Side-chain swaps in a nanobody against a bacterial cupin domain

The target, a bacterial cupin type-2 domain-containing protein: MKFENLFAPANTPTTDEVFEKLLSTSHFTLERIISTGQATPPGEWYNQEQDEWVILLSGSAGLLFEAQDTIQVLRPGDYVHIPAHLRHRVEWTDSSQPPVWLALHYKKTSPDN

The starting nanobody: QVQLQESGGGLVQTGGSLRLSCKASGRTDLKILTAWSRQAPGKQREFVASILWIGDTTYYSGSVKGRFTVSRDNAKETVYLQMNDLKPEDSAVYYCAAIVIDEDDDDVTVTAYWGRGTQVTVSS

Structure prediction before any mutation:
Amino acid sequence: MKFENLFAPANTPTTDEVFEKLLSTSHFTLERIISTGQATPPGEWYNQEQDEWVILLSGSAGLLFEAQDTIQVLRPGDYVHIPAHLRHRVEWTDSSQPPVWLALHYKKTSPDN
Amino acid sequence: QVQLQESGGGLVQTGGSLRLSCKASGRTDLKILTAWSRQAPGKQREFVASILWIGDTTYYSGSVKGRFTVSRDNAKETVYLQMNDLKPEDSAVYYCAAIVIDEDDDDVTVTAYWGRGTQVTVSS
């Protein structure tokens, strides 16, 4: 079963991640993402039109933001806000305990930043 | 605004059991996750367990899986951490946290709330 990632252009296939929509309203989508040990394919970046808030629930992973040189390591309980259009990628996932993520996607309507 | 209060900590012998409670008060309309973490003196805070409010799915750190169980009581706005087969390395201050989605004037905000902690001490 293949899923496409709503946060990236469709030119590169999304691999074996499992997406479960838990709640969807006109203002946000909440989903659980179960990785199967993959990283973002080489040369690919997520670049999404909505803000994302994401927390790791299980496993571990490394995120890289395009403007940064340092991989951000997430463990269970770690969370991050990823503003719309900030390019990022999953550099690695823990192969022995693949990560489970909880992701909130929303369009910010208030000015901040 | 959400206020969290942990209770149920104390002193227990190795092999014993305790049940922690995390009671939420205030505005609690859209909690999405409640999690337990712990911090021992001189150590970094570490994740213990969590429960989703949508779908009842639970997650555990490897060090507690099989010994600890997280559960919830929606009517009491309370999340529990049942801790069995306790070991001295489980001694720590235990904190609960809640992740809440707030929708105000079509604006979406995600806020984390933390309790003040409850001490658990496991004697040899």

The site was a largely hydrophobic strand surface, including target L23, F28, L30, W53, I55, L57, Y79, V100, L102 and L104, with polar R32 and the loop residues H27, P76 and T109. All three of the binder's CDR loops reached it, as did framework residue F47. Residues are numbered sequentially along each chain, not by an antibody scheme. All structures and outcomes here were model predictions, untested by experiment.

Step 1. The starting sequence, as the first working design, received I32V and Y59D. Binder I32 in CDR1 had rested on target L30, and Y59 in CDR2 on target L57 and V100. The predicted grip on the target loosened greatly, and the swaps were dropped. No reliable pose emerged. Both swaps removed nonpolar surface, and aspartate probably suited its greasy neighbours poorly.

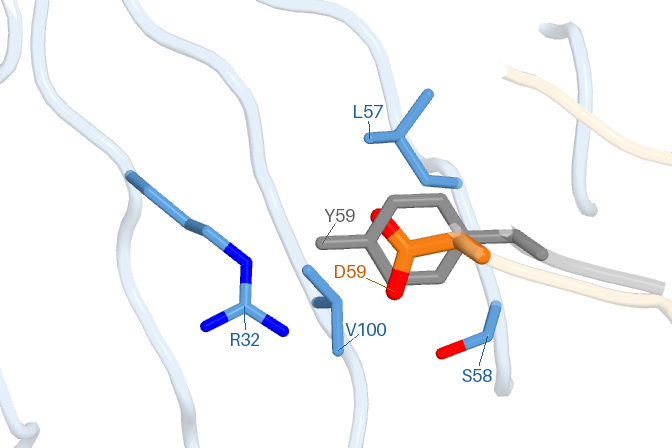
Y59D near target R32, L57, S58 and V100, with the old side chain gray, the new one orange and target residues blue. These views use one predicted model apiece and draw its polar contacts as dashes; only those that persist from model to model count as bonds in the text.

Step 2. L52F and D107L were tried together. Binder L52 in CDR2 had packed against target L102, while D107 in CDR3 had hydrogen-bonded to target T109 and S110. Of the two designs, the working design was by far the better predicted binder. The variant could not be placed with confidence. The ring may have crowded position 52, and a leucine side chain could not replace the aspartate's hydrogen bonds.

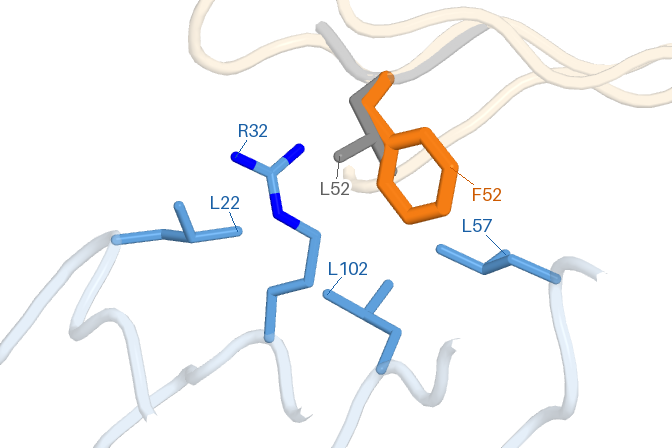
L52F, laid onto the earlier pose, with target L22, R32, L57 and L102.

Step 3. Y59R removed the binder's ring from target L57 and V100, and D107Y replaced the aspartate bonded to target T109 and S110. With these swaps, predicted affinity fell steeply, and they were discarded. The complex had no dependable geometry. Arginine may have been a poor substitute for a flat ring on nonpolar residues, though the bulky tyrosine at 107 could also have contributed.

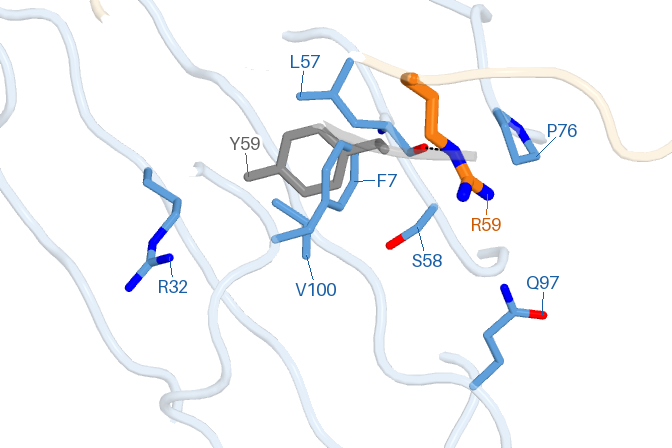
Y59R among target residues including R32, L57, S58 and V100.

Step 4. I101T and V110L both altered CDR3, where binder I101 had lain against target F28 and L104, and V110 against target W53. The variant was predicted to bind much worse and was set aside. Its pose was uncertain. Threonine brought a hydroxyl to a hydrophobic patch and leucine changed the shape presented to the tryptophan; either might have spoiled the fit.

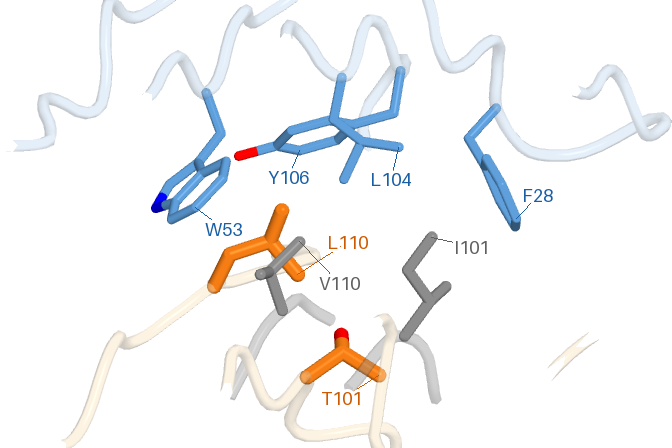
V110L and I101T with target F28, W53, L104 and Y106.

Step 5. D107N and V110S changed the binder's hydrogen-bonding partner for target T109 and S110 and its nonpolar contact with target W53. The modelled grip weakened sharply, so neither swap was kept. No trustworthy pose remained. Asparagine preserved the aspartate's size but lost its charge, while serine probably offered too little surface to cover an indole ring.

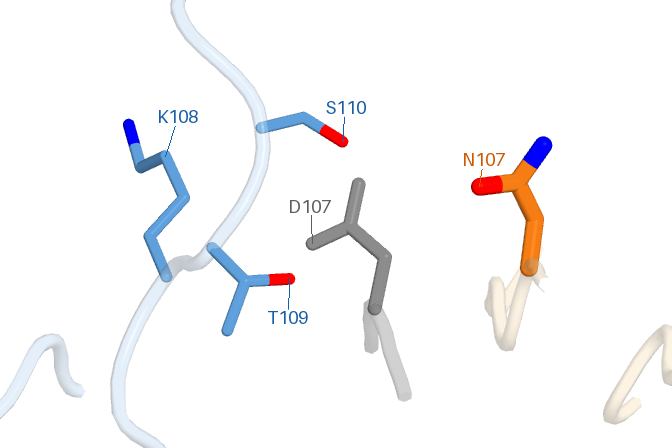
D107N, laid onto the earlier pose, beside target K108, T109 and S110.

Step 6. W53S and D56G replaced binder residues in CDR2, neither of which had been in steady contact with the target. The variant was the better predicted binder and became the working design. The new residues made no steady contact either, and binder L30 lost its packing on target F28, so contacts did not explain the gain. Shedding a bulky ring or admitting a flexible glycine may have helped the loop settle.

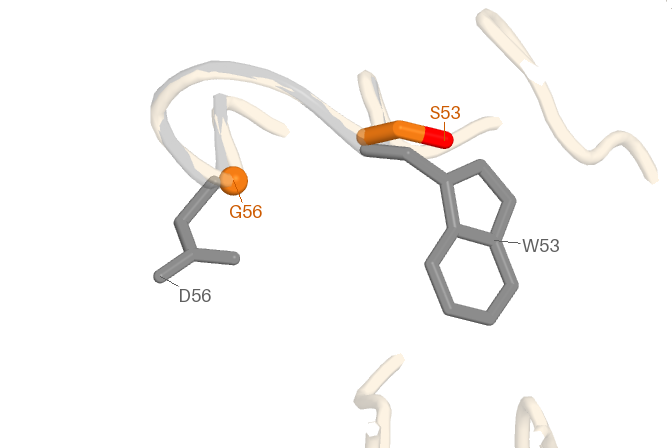
W53S and D56G, with no target residue close enough to be drawn.

Step 7. L33M and D107S came next. Binder L33 in CDR1 had packed on target I55 and L57, and D107 had hydrogen-bonded to target T109 and the backbone of S110. Predicted affinity fell, and the working design stood. Methionine kept the leucine's partners, but serine only grazed target T109. The lost hydrogen bonds were a plausible cause, although methionine's greater flexibility may also have carried a cost.

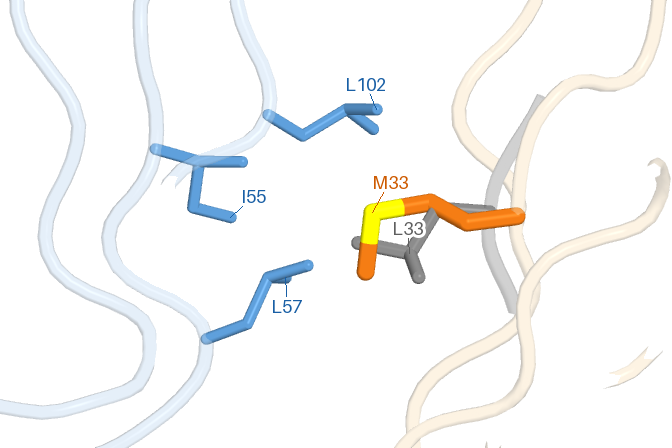
L33M against target I55, L57 and L102.

Step 8. L52N was paired with D107N. Binder L52 had by then been touching target L57 as well as L102, with D107 bonded to target T109 and S110. The variant was expected to bind far worse and was not kept. It found no convincing pose. An amide between two leucines would probably have lacked hydrogen-bond partners, though D107N again clouded the attribution.

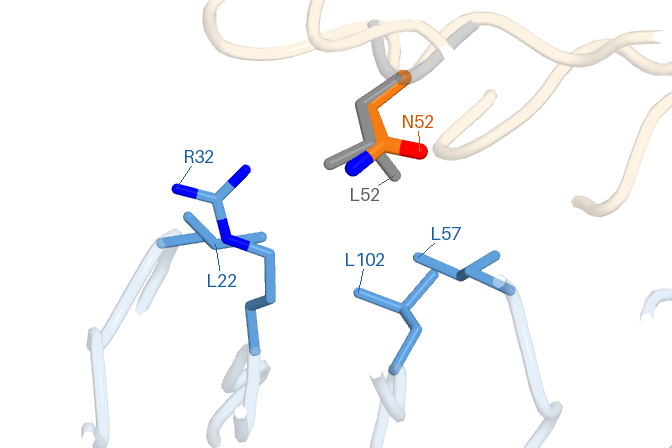
L52N, laid onto the earlier pose, near target L22, R32, L57 and L102.

Step 9. L52W and Y59M both fell in CDR2. Binder L52 had contacted target L57 and L102, while Y59 had packed on target L57, S58 and V100 and hydrogen-bonded to R32. The predicted hold slackened severely, and the working design was retained. The variant's placement was unresolved. Tryptophan may have been too large, and methionine, although hydrophobic, supplied neither the tyrosine's ring nor its hydroxyl.

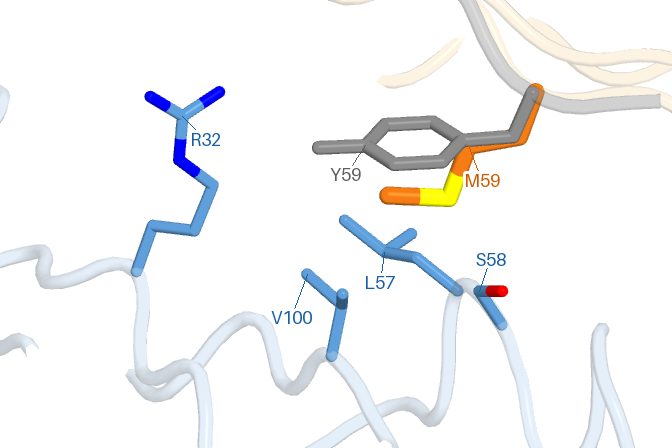
Y59M, laid onto the earlier pose, with target R32, L57, S58 and V100.

Step 10. L30I altered CDR1, and G56D returned the original aspartate to CDR2; neither outgoing binder residue had a steady target contact. The working design was the stronger predicted binder and stayed. Binder I30 reached target F28, but D56 made no lasting contact and binder L52 lost target L57. This hinted that glycine 56 helped position CDR2, without isolating its effect.

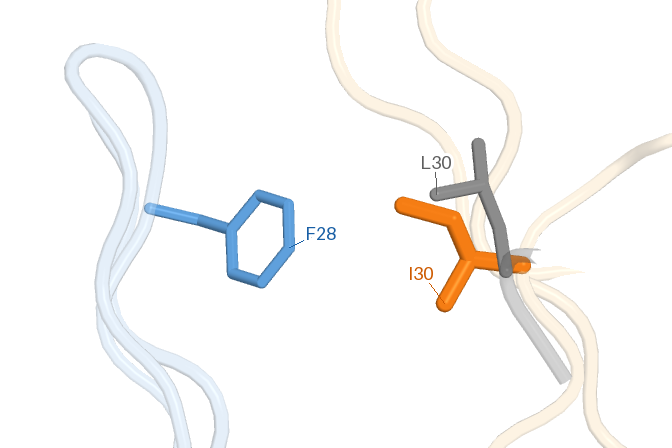
L30I beside target F28.

Step 11. Y59K and A112K introduced two lysines. Binder Y59 had bonded to target R32 and lain on L57, S58 and V100, while A112 in CDR3 had only brushed target Y79. Computed affinity dropped a long way, and both swaps were abandoned. No pose could be trusted. Like the earlier replacements at 59, lysine lacked the phenolic ring that seemed to suit this spot, and target R32 may also have repelled it.

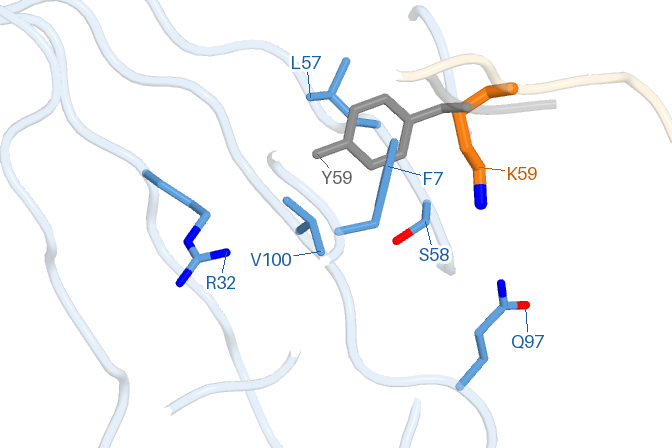
Y59K among target residues including R32, L57, S58 and V100.

Step 12. L52I and A112V introduced β-branched side chains. Binder L52 had packed on target L57 and L102, and A112 had scarcely reached target Y79. The variant was predicted to bind better and became the working design. Binder V112 now packed against target Y79, and I52 kept target L57 while binder L33 took up the contact with L102. Valine probably filled a gap and isoleucine may have allowed closer repacking, but their shares could not be separated.

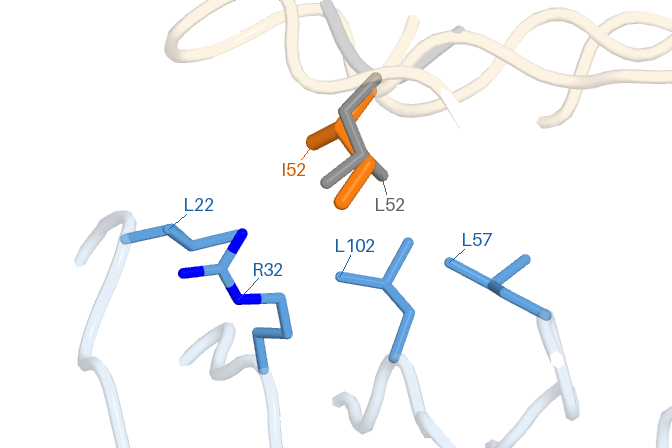
L52I with target L22, R32, L57 and L102.

Step 13. I101F and D106T were made in CDR3. Binder I101 had rested on target F28 and L104, and the backbone of D106 had hydrogen-bonded to target T109. The predicted grip loosened, and the pair was dropped. Binder F101 added target Y106 to its partners, but T106 held no steady contact, binder E103 lost target F28, and binder V108 lost target H27. One added contact had apparently come at the expense of the loop's wider fit.

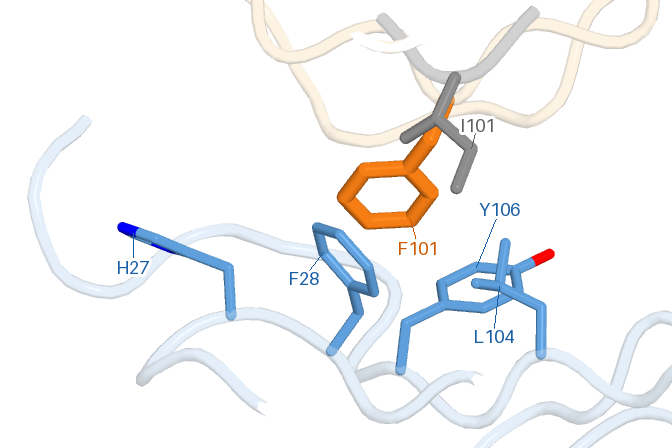
I101F with target H27, F28, L104 and Y106.

Step 14. I54V shortened a binder CDR2 residue that had lain on target L22 and L23, and V110P replaced the valine on target W53. Neither design was clearly the better predicted binder, so the working design remained. Binder V54 kept only target L22, while P110 touched both target W53 and L104. Binder D107 gained target K108 and binder T109 packed on and hydrogen-bonded to target Y106, but binder E103 and V108 left target H27. Gains and losses seemed to cancel.

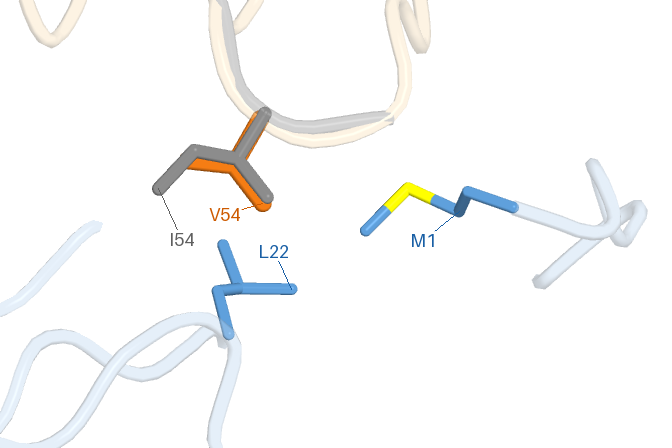
I54V near target M1 and L22, with the old binder laid onto the new pose.

Step 15. I52V and I54L reshaped CDR2, where binder I52 had packed on target L57, and I54 on target L22 and L23. Predicted affinity declined markedly, and the swaps were rejected. Binder V52 merely skimmed target L6 and L57, and L54 kept only target L23. Binder T57 and Y59 lost their hydrogen bonds to target R32 and both met target F7, while binder L33 lost target L102. The loop appeared to have slipped, despite the conservative chemistry.

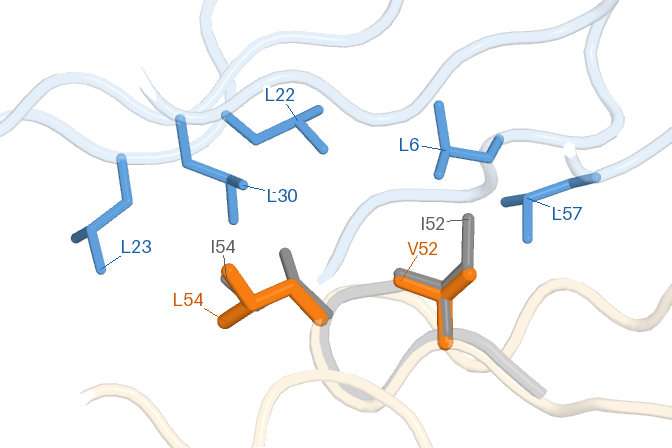
I54L and I52V with target L6, L22, L23, L30 and L57, the old binder laid onto the new pose.

Step 16. I101N and V108L changed binder residues that had packed on target F28 and L104, and on target H27 and Y106, respectively. The variant was predicted to bind much worse and was not adopted. It had no well-defined pose. Asparagine, like threonine before it, probably suited the nonpolar patch poorly, though the longer leucine may also have interfered.

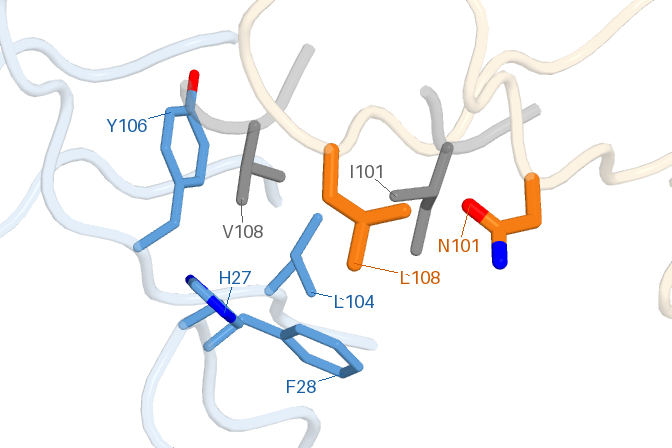
V108L and I101N with target H27, F28, L104 and Y106.

The best design was that of step 12, carrying L52I, W53S, D56G and A112V. It was predicted to bind far better than the starting nanobody, with moderate confidence in the modelled interface.

Its sequence: QVQLQESGGGLVQTGGSLRLSCKASGRTDLKILTAWSRQAPGKQREFVASIISIGGTTYYSGSVKGRFTVSRDNAKETVYLQMNDLKPEDSAVYYCAAIVIDEDDDDVTVTVYWGRGTQVTVSS

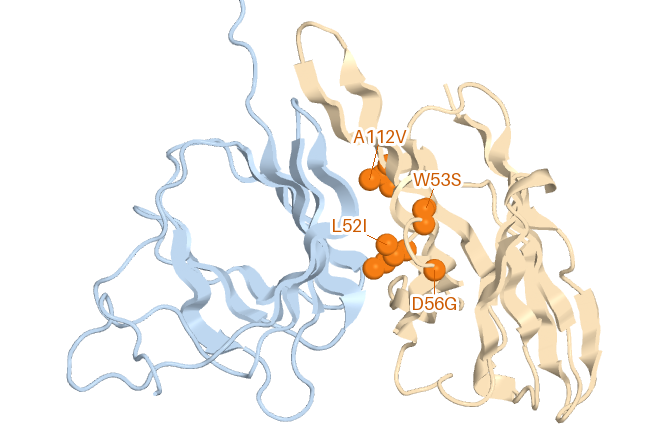
The final complex, with the target pale blue, the binder pale orange and the side chains that differ from the start as orange spheres.

The predictions favored closely fitted aliphatic side chains across this target's hydrophobic face. In CDR1 and CDR2, these were binder L33 on target I55, L57 and L102, I52 on target L57, and I54 on target L22 and L23. In CDR3, they were I101 on target F28 and L104, I99 and V110 on target W53, V108 on target H27 and Y106, and V112 on target Y79. Tyrosine at binder 59 combined packing with a hydrogen bond to target R32, which binder T57 also engaged. Small residues were favored at binder 53 and 56, away from direct contact.

The predictions argued against aromatic, polar or shortened residues at binder 52, polar or aromatic ones at 101, and replacing Y59 or D107, although the aspartate had no steady contact in the final model. Because every swap came with a partner, these preferences remained inferences. Overall, the models favored filling small gaps while preserving the seating of the loops, since an added contact alone did not ensure better predicted binding.